Biochemist: The target is universal stress protein MJ0531 from Parachlamydia acanthamoebae.

Target sequence: MIKKILVAYDGEQSHSAFLFGLDMAKKFDAEIEILSIVRILEPPEDVETRDNLEKGKDHYEKFFKLLRHEARSHGLRIKTEIALGHPAEQIIHWAEKKKVDVIILGPQTKNTLGQWLLGSIPDRVVHHAPCTVIVVKPDHHKS

Starting binder sequence: NKLLREYYDALFEYIKEGAKDFYSEEDVEEIVEIFEDARENDFEEYAEFVRLWIKVIKRLEKENQ

Folding the sequences together gives this model.
């Protein structure tokens, strides 16, 4: 029984995962939570780094307001959360903490040379998640 | 780039007019405020919001045909 869905959201690149999650939440009458992660790789070294973290939180807060408007047009409410840290580790942690039934992720991230990042977020989540993981590809019907 | 801003501003106008058909006046005001803040403070954020919301409006228009 699918009762709780977690969508990892990082903006335009994962928006298809958000839409898939909304559709699933409606079909299963499930709760849906949107998780965004502000990355931190090392402890902050200066004020510029701290300002970047605050900017990242503000960015996702704006996104969440827009996502709420979009979800409301489908008759749905969403829960939202911002976490700090490594994306894959935070996704797994929140899925365990909230006893999530399904994790929904967007497409894999590539660097500027088109290469897959070592230890890509979807790969790490699939290997370590406590539940079903769905990786949503971009809508190939668009032209 | 002035030309690029003009391009996104035109798309933003399309979003504003389209949103009036699907959202309350109060909701449209909140949406516009978010876009205006991004437009003034972070062009990349603004452009990202515009690209997404063009799709939102087009989908809503299609669903209500």
């Amino acid at each position: 029984m699918i009762k709780k869905i977690l969508v990892a959201y990082d903006g335009e690149q994962s928006h298809s995962a958000f839409l898939f999650g909304l559709d699933m939440a409606k079909k299963f009458d499930a709760e849906i939570e949107i998780l965004s992660i502000v990355r931190i790789l090392e402890p902050p070294e200066d004020v510029e780094t701290r300002d970047n973290l605050e900017k990242g939180k503000d960015h996702y807060e704006k996104f969440f307001k827009l996502l709420r408007h979009e979800a409301r047009s489908h008759g749905l409410r969403i829960k939202t959360e911002i976490a700090l840290g490594h994306p894959a580790e935070q996704i797994i942690h929140w899925a365990e903490k909230k006893k999530v039934d399904v994790i929904i992720l967007g497409p894999q991230t590539k660097n500027t040379l088109g290469q897959w990042l070592l230890g890509s977020i979807p790969d790490r989540v699939v290997h370590h998640a406590p539940c079903t993981v769905i990786v949503v590809k971009p809508d190939h019907h668009k032209s | 780039n002035k030309l690029l801003r003009e391009y996104y501003d035109a798309l933003f106008e399309y979003i504003k007019e389209g949103a009036k058909d699907f959202y309350s006046e109060e909701d449209v005001e909140e949406i516009v405020e978010i876009f205006e803040d991004a437009r003034e403070n972070d062009f990349e954020e603004y452009a990202e919001f515009v690209r997404l919301w063009i799709k939102v409006i087009k989908r809503l228009e299609k669903e209500n045909q």

Structural biologist: Every structure and binding outcome here is computed rather than measured.

Biochemist: The first trial mutates binder Glu61 to Ile, in helix 3, where the glutamate has no steady contact with the target. Is binding preserved?

Structural biologist: Preserved and improved, the prediction says. Isoleucine makes no steady contact either, and binder Arg59 loses its hydrogen bond to target His74, so the contacts don't explain the gain. The mutation is carried forward.

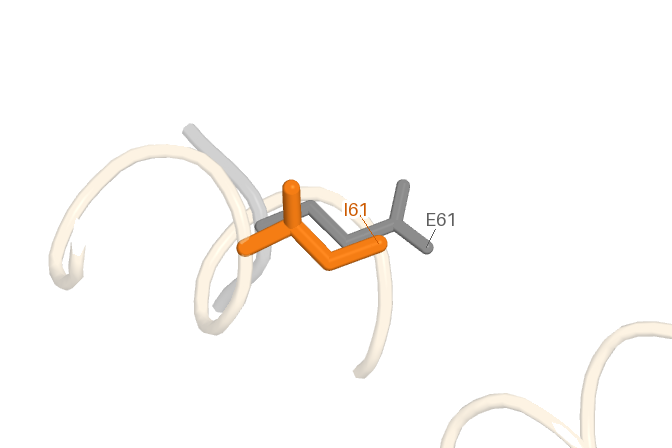
Binder Glu61 to Ile, with the old side chain gray and the new one orange; target residues, blue in these close-ups, are too distant to be drawn here. Throughout, dashed lines are the polar contacts of just the one model drawn; a bond that most other predictions lack is treated as absent in the text.

Biochemist: Binder Asn41, in helix 2, has no lasting target contact. Is Asn41 to Asp a gain or a loss?

Structural biologist: A predicted loss against the best design so far. Asp41 forms a salt bridge with target Lys62, but binder Asp37 loses its own bridge to that lysine. The new charge seems to take over a partner rather than add one. Asn41 stays.

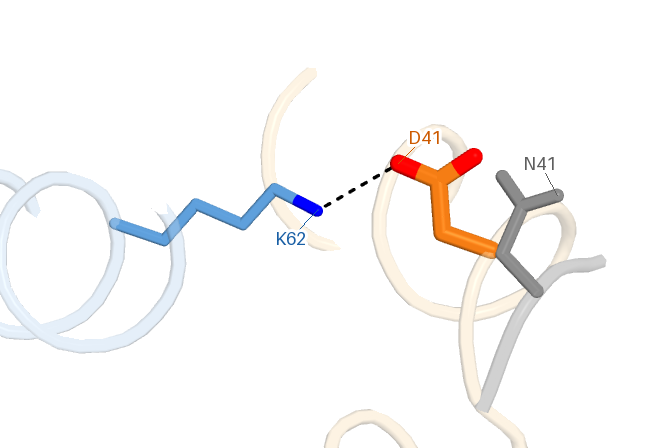
Binder Asn41 to Asp, with target Lys62.

Biochemist: Binder Phe49, in helix 3, rests against target Lys62, Phe63 and Leu66. Would you expect Phe49 to Leu to help?

Structural biologist: No, it should hinder engagement badly. Leucine still meets Phe63 and Leu66 but no longer reaches Lys62. Binder Ile31 gains contact with Leu66, and binder Glu45 with Lys62, yet the smaller side chain probably cannot cover this greasy patch as the ring does. Phe49 stays.

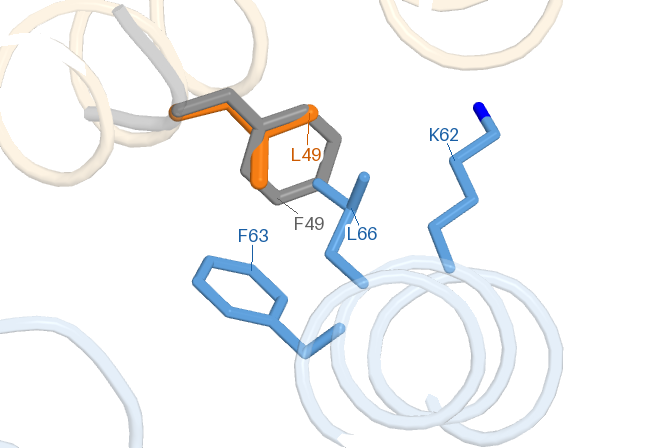
Binder Phe49 to Leu, with target Lys62, Phe63 and Leu66.

Biochemist: Binder Ile34, in helix 2, touches target Lys62, Lys65 and Leu66. Does binding survive Ile34 to Thr?

Structural biologist: It survives and is predicted to improve greatly. Threonine keeps Lys62 and Leu66 and lets go of Lys65. Binder Glu45 now lies against Lys62, while binder Arg59 trades its salt bridge with target Glu70 for hydrogen bonds to target Ser73 and His74. A smaller side chain may let the helices settle better on the target. This becomes the best design so far.

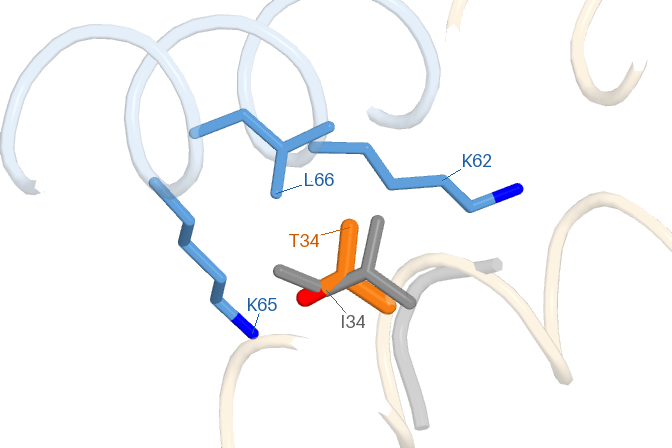
Binder Ile34 to Thr, with target Lys62, Lys65 and Leu66.

Biochemist: With Thr34 in place, binder Phe49 still contacts target Lys62, Phe63 and Leu66. Is Phe49 to Leu a gain or a loss in this setting?

Structural biologist: Seemingly a large loss. The prediction cannot place the binder reliably, so there are no new contacts to describe. Leucine fares poorly with either residue at 34, which suggests the ring itself matters. Phe49 is kept.

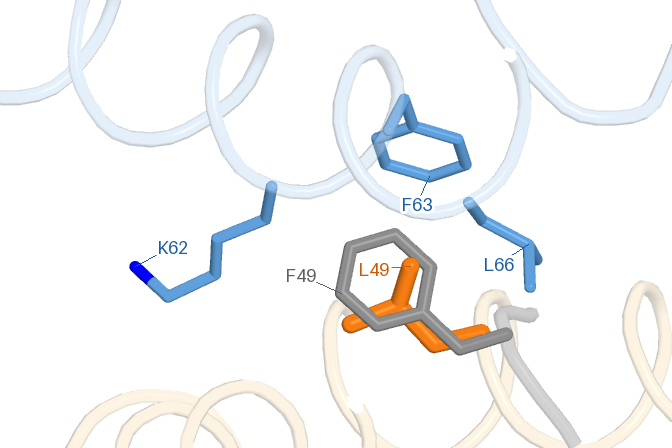
Binder Phe49 to Leu in the Thr34 design, with target Lys62, Phe63 and Leu66.

Biochemist: Binder Val56, in helix 3, leans on target Glu70. Should Val56 to Ala help the binder engage?

Structural biologist: No, predicted binding falls sharply. Alanine still touches Glu70, but binder Tyr23 loses its hydrogen bond to the backbone of target His69. Binder Thr34 and Phe35 leave target Leu66 and pick up Lys65 and Lys62 respectively, while binder Ile31 meets Leu66. Valine's bulk may hold the interface in register, and it stays.

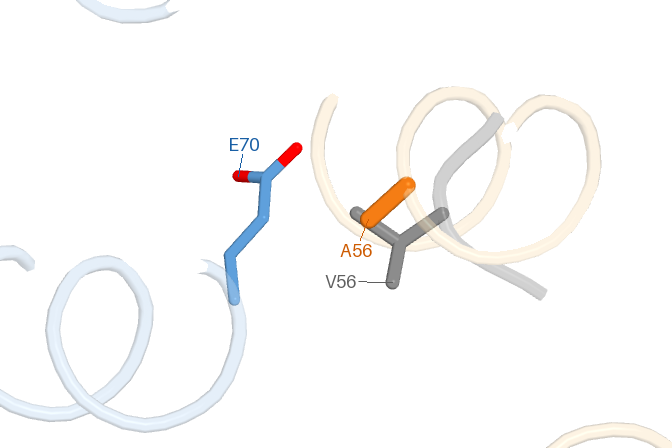
Binder Val56 to Ala, with target Glu70.

Biochemist: Binder Lys16, in helix 1, makes no steady target contact. Is binding preserved with Lys16 to Arg?

Structural biologist: Yes, essentially preserved in the prediction. Arginine doesn't engage the target either, and keeping a positive charge away from the interface probably disturbs little. The best design so far retains Lys16.

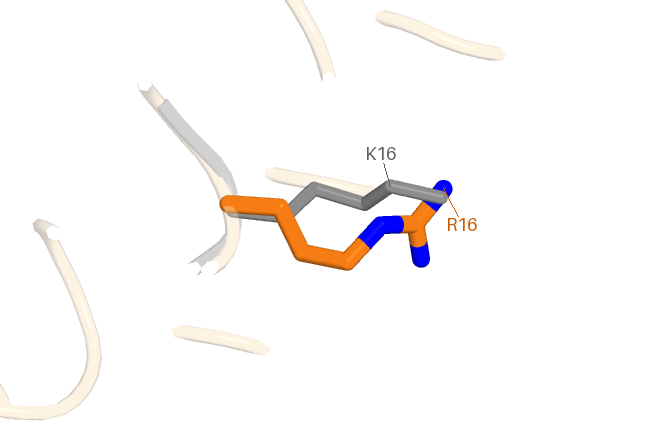
Binder Lys16 to Arg, with no target residue near enough to draw.

Biochemist: Binder Gly18, also in helix 1, has no stable contact with the target. How would you call Gly18 to Ala, gain or loss?

Structural biologist: A large predicted loss. Alanine makes no steady target contact, but binder Arg59 leaves target Ser73 and His74 for target Leu19 and a salt bridge with Glu70. Perhaps the added methyl crowds the binder's own helices and shifts the binding face, though that is only an inference. Gly18 stays.

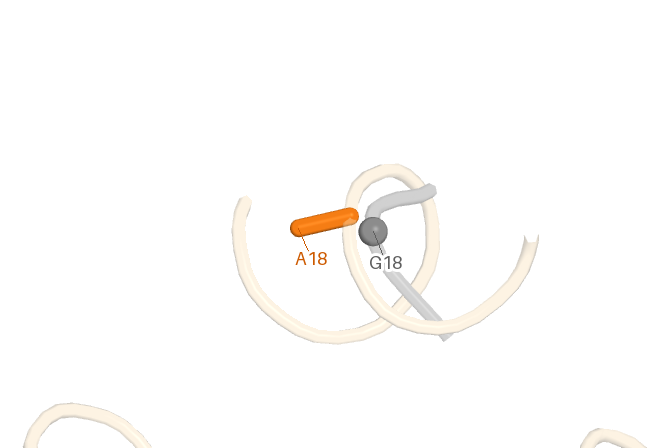
Binder Gly18 to Ala, with no target residue within drawing range.

Biochemist: Binder Tyr23, in a loop, lies against target His69 and hydrogen-bonds to its backbone. Would you expect Tyr23 to Leu to help?

Structural biologist: No, it should be a severe hindrance, and no trustworthy bound arrangement emerges. Leucine has neither the ring nor the hydroxyl, so it probably cannot anchor the loop at His69. This trial doesn't separate those two features. Tyr23 is kept.

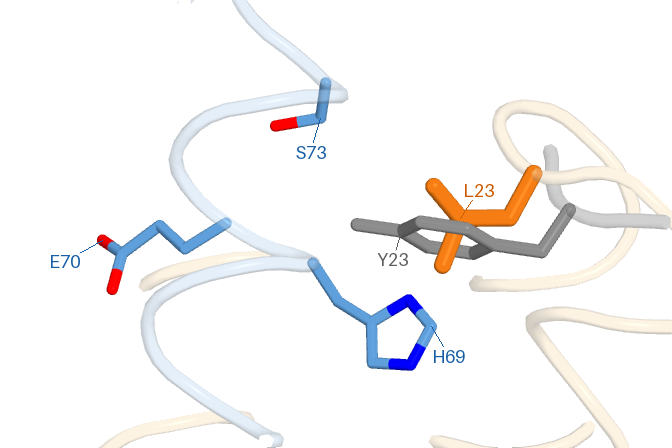
Binder Tyr23 to Leu, with target His69, Glu70 and Ser73.

Biochemist: Binder Thr34 touches target Lys62 and Leu66. Does binding hold with Thr34 to Val?

Structural biologist: Yes, predicted binding is about the same. Valine keeps those contacts and adds target Lys65, and binder Arg59 regains its salt bridge with target Glu70. Valine is close to threonine in shape but has no hydroxyl, so the advantage over isoleucine probably comes from size, not polarity or losing the Lys65 contact. Thr34 remains.

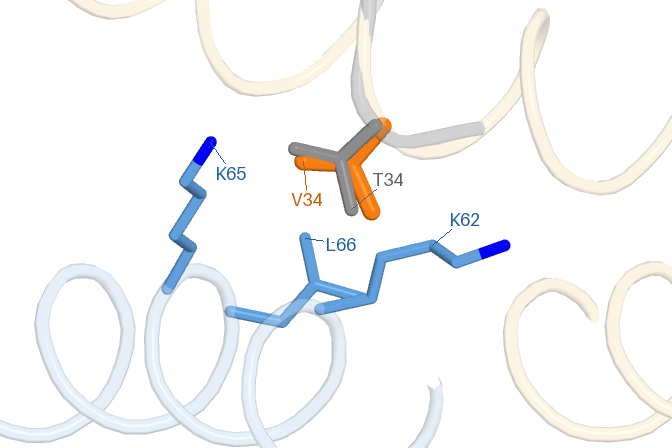
Binder Thr34 to Val, with target Lys62, Lys65 and Leu66.

Biochemist: Binder Glu45, in helix 3, sits against target His59 and Lys62, with a hydrogen bond to the histidine and a salt bridge to the lysine. Is Glu45 to Arg a gain or a loss?

Structural biologist: Seemingly a heavy loss. Arginine still touches His59 but makes neither polar interaction, and binder Leu52 loses contact with target Phe63. Replacing the partner of Lys62 with a like charge is probably costly. Glu45 stays.

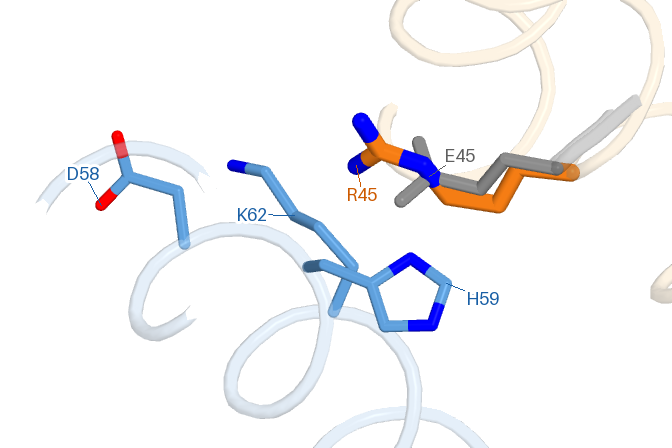
Binder Glu45 to Arg, with target Asp58, His59 and Lys62.

Biochemist: Binder Glu48, in helix 3, touches target Glu12 and Phe63. It hydrogen-bonds to the Glu12 backbone while sitting near that residue's negative charge. Would Glu48 to Thr help?

Structural biologist: No, predicted engagement seems unaffected. Threonine keeps only the Glu12 contact, and binder Asp37 ends up near the like charge of target Asp58. Relieving the repulsion at Glu12 may roughly offset what is given up. Glu48 is retained.

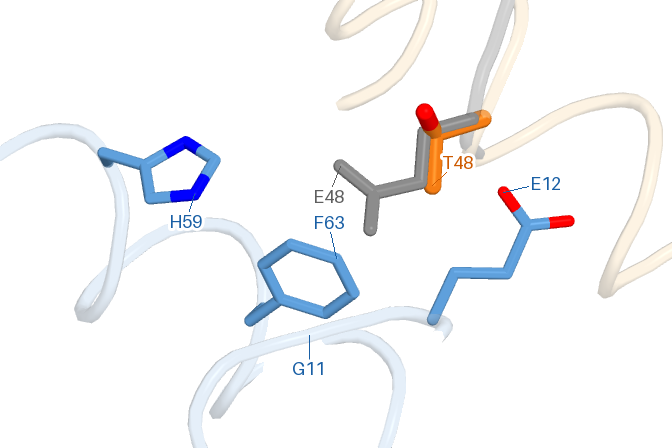
Binder Glu48 to Thr, with target Gly11, Glu12, His59 and Phe63.

Biochemist: Back at binder Glu45, the partner of target His59 and Lys62, is binding preserved with Glu45 to Trp?

Structural biologist: No, the prediction has it greatly reduced. Tryptophan spreads over target Lys55, Asp58 and His59, binder Phe49 gains contact with His59, and binder Arg59 pairs with target Glu70. But as with arginine, the His59 hydrogen bond and Lys62 salt bridge are gone. Added surface apparently cannot replace the carboxylate, so Glu45 stays.

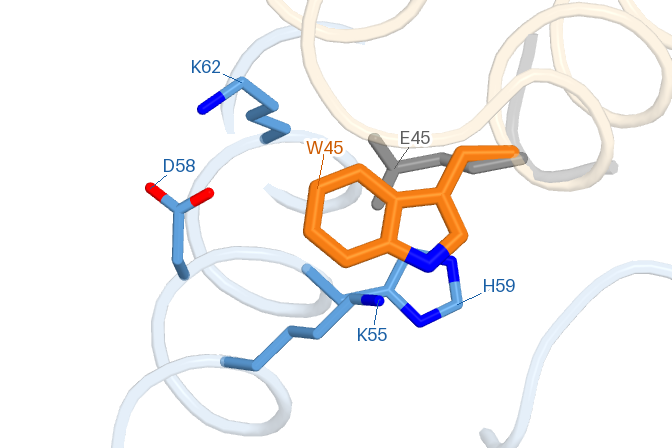
Binder Glu45 to Trp, with target Lys55, Asp58, His59 and Lys62.

Biochemist: Binder Trp53, in helix 3, covers target Leu66, His69 and Glu70. In your view, is Trp53 to Leu a gain or a loss?

Structural biologist: A large computed loss, with the binder's position on the target left uncertain. Leucine is probably too small to span neighboring turns of the target helix as the broad indole ring does. Trp53 is kept.

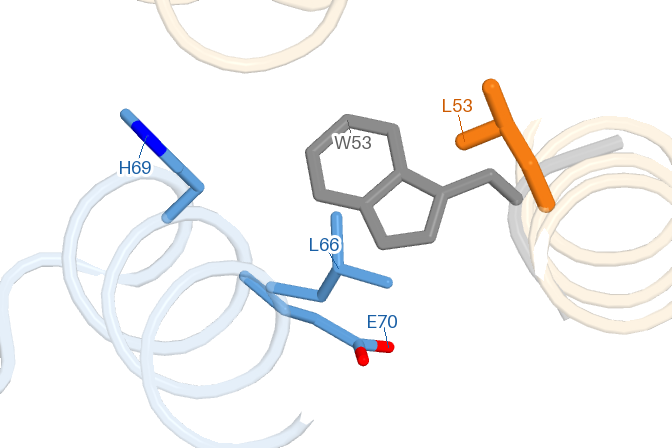
Binder Trp53 to Leu, with target Leu66, His69 and Glu70.

Biochemist: Binder Arg59, in helix 3, hydrogen-bonds to target Ser73 and His74 and rests on the latter. Would you expect Arg59 to Asn to help?

Structural biologist: No, it should hinder engagement. Asparagine makes no steady target contact, although binder Tyr23 now touches Ser73. It can form hydrogen bonds but seems too short to reach these partners. Arg59 stays.

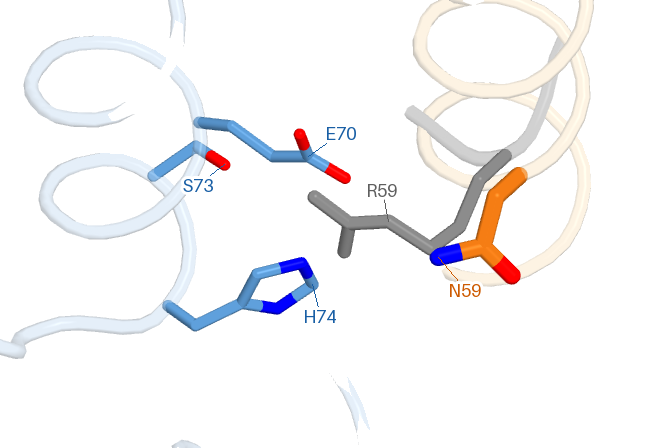
Binder Arg59 to Asn, with target Glu70, Ser73 and His74.

Biochemist: Binder Asp27, in helix 2, touches target His69 and forms a salt bridge with target Arg72. Is binding preserved with Asp27 to Val?

Structural biologist: No, it is predicted to drop steeply. Valine keeps the His69 contact but cannot pair with Arg72. Binder Arg59 also exchanges its hydrogen bond to target Ser73 for a salt bridge with Glu70. The lost charge pair at Arg72 is the likeliest cause, and Asp27 stays.

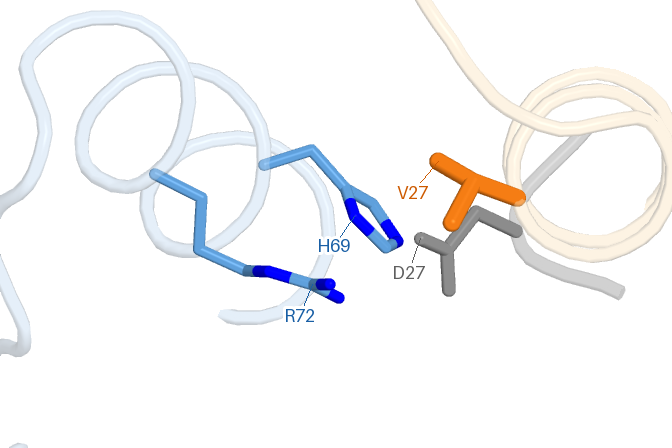
Binder Asp27 to Val, with target His69 and Arg72.

Biochemist: Which design is best overall?

Structural biologist: The one carrying Glu61 to Ile and Ile34 to Thr. It is predicted to bind far better than the starting design, with a confidently modelled interface.

Final binder sequence: NKLLREYYDALFEYIKEGAKDFYSEEDVEEIVETFEDARENDFEEYAEFVRLWIKVIKRLIKENQ

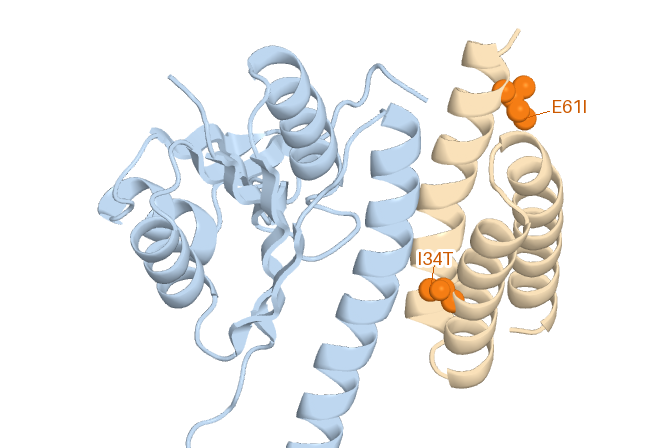
The whole final complex, with the target pale blue, the binder pale orange and the side chains that differ from the start as orange spheres.

Biochemist: So what does this target want from a binder?

Structural biologist: The predictions favor aromatic side chains along the target helix running from His59 to His74: binder Phe49 over Lys62, Phe63 and Leu66, Trp53 over Leu66, His69 and Glu70, and Tyr23 at His69. Around these, they favor a small branched residue at binder position 34, threonine or valine, and valine's bulk at 56. At the edges they favor binder Asp27 facing target Arg72, binder Glu45 facing target His59 and Lys62, and the long reach of binder Arg59 toward target Ser73 and His74.

Binder positions 16 and 48 tolerate the substitutions tried, and Ile61 is favored for reasons the contacts don't reveal. The predictions argue against swapping the aromatics for leucine, shrinking Val56 or Arg59, removing the acids at 27 and 45, adding a rival acid at 41, or enlarging Gly18, even though it has no steady contact with the target.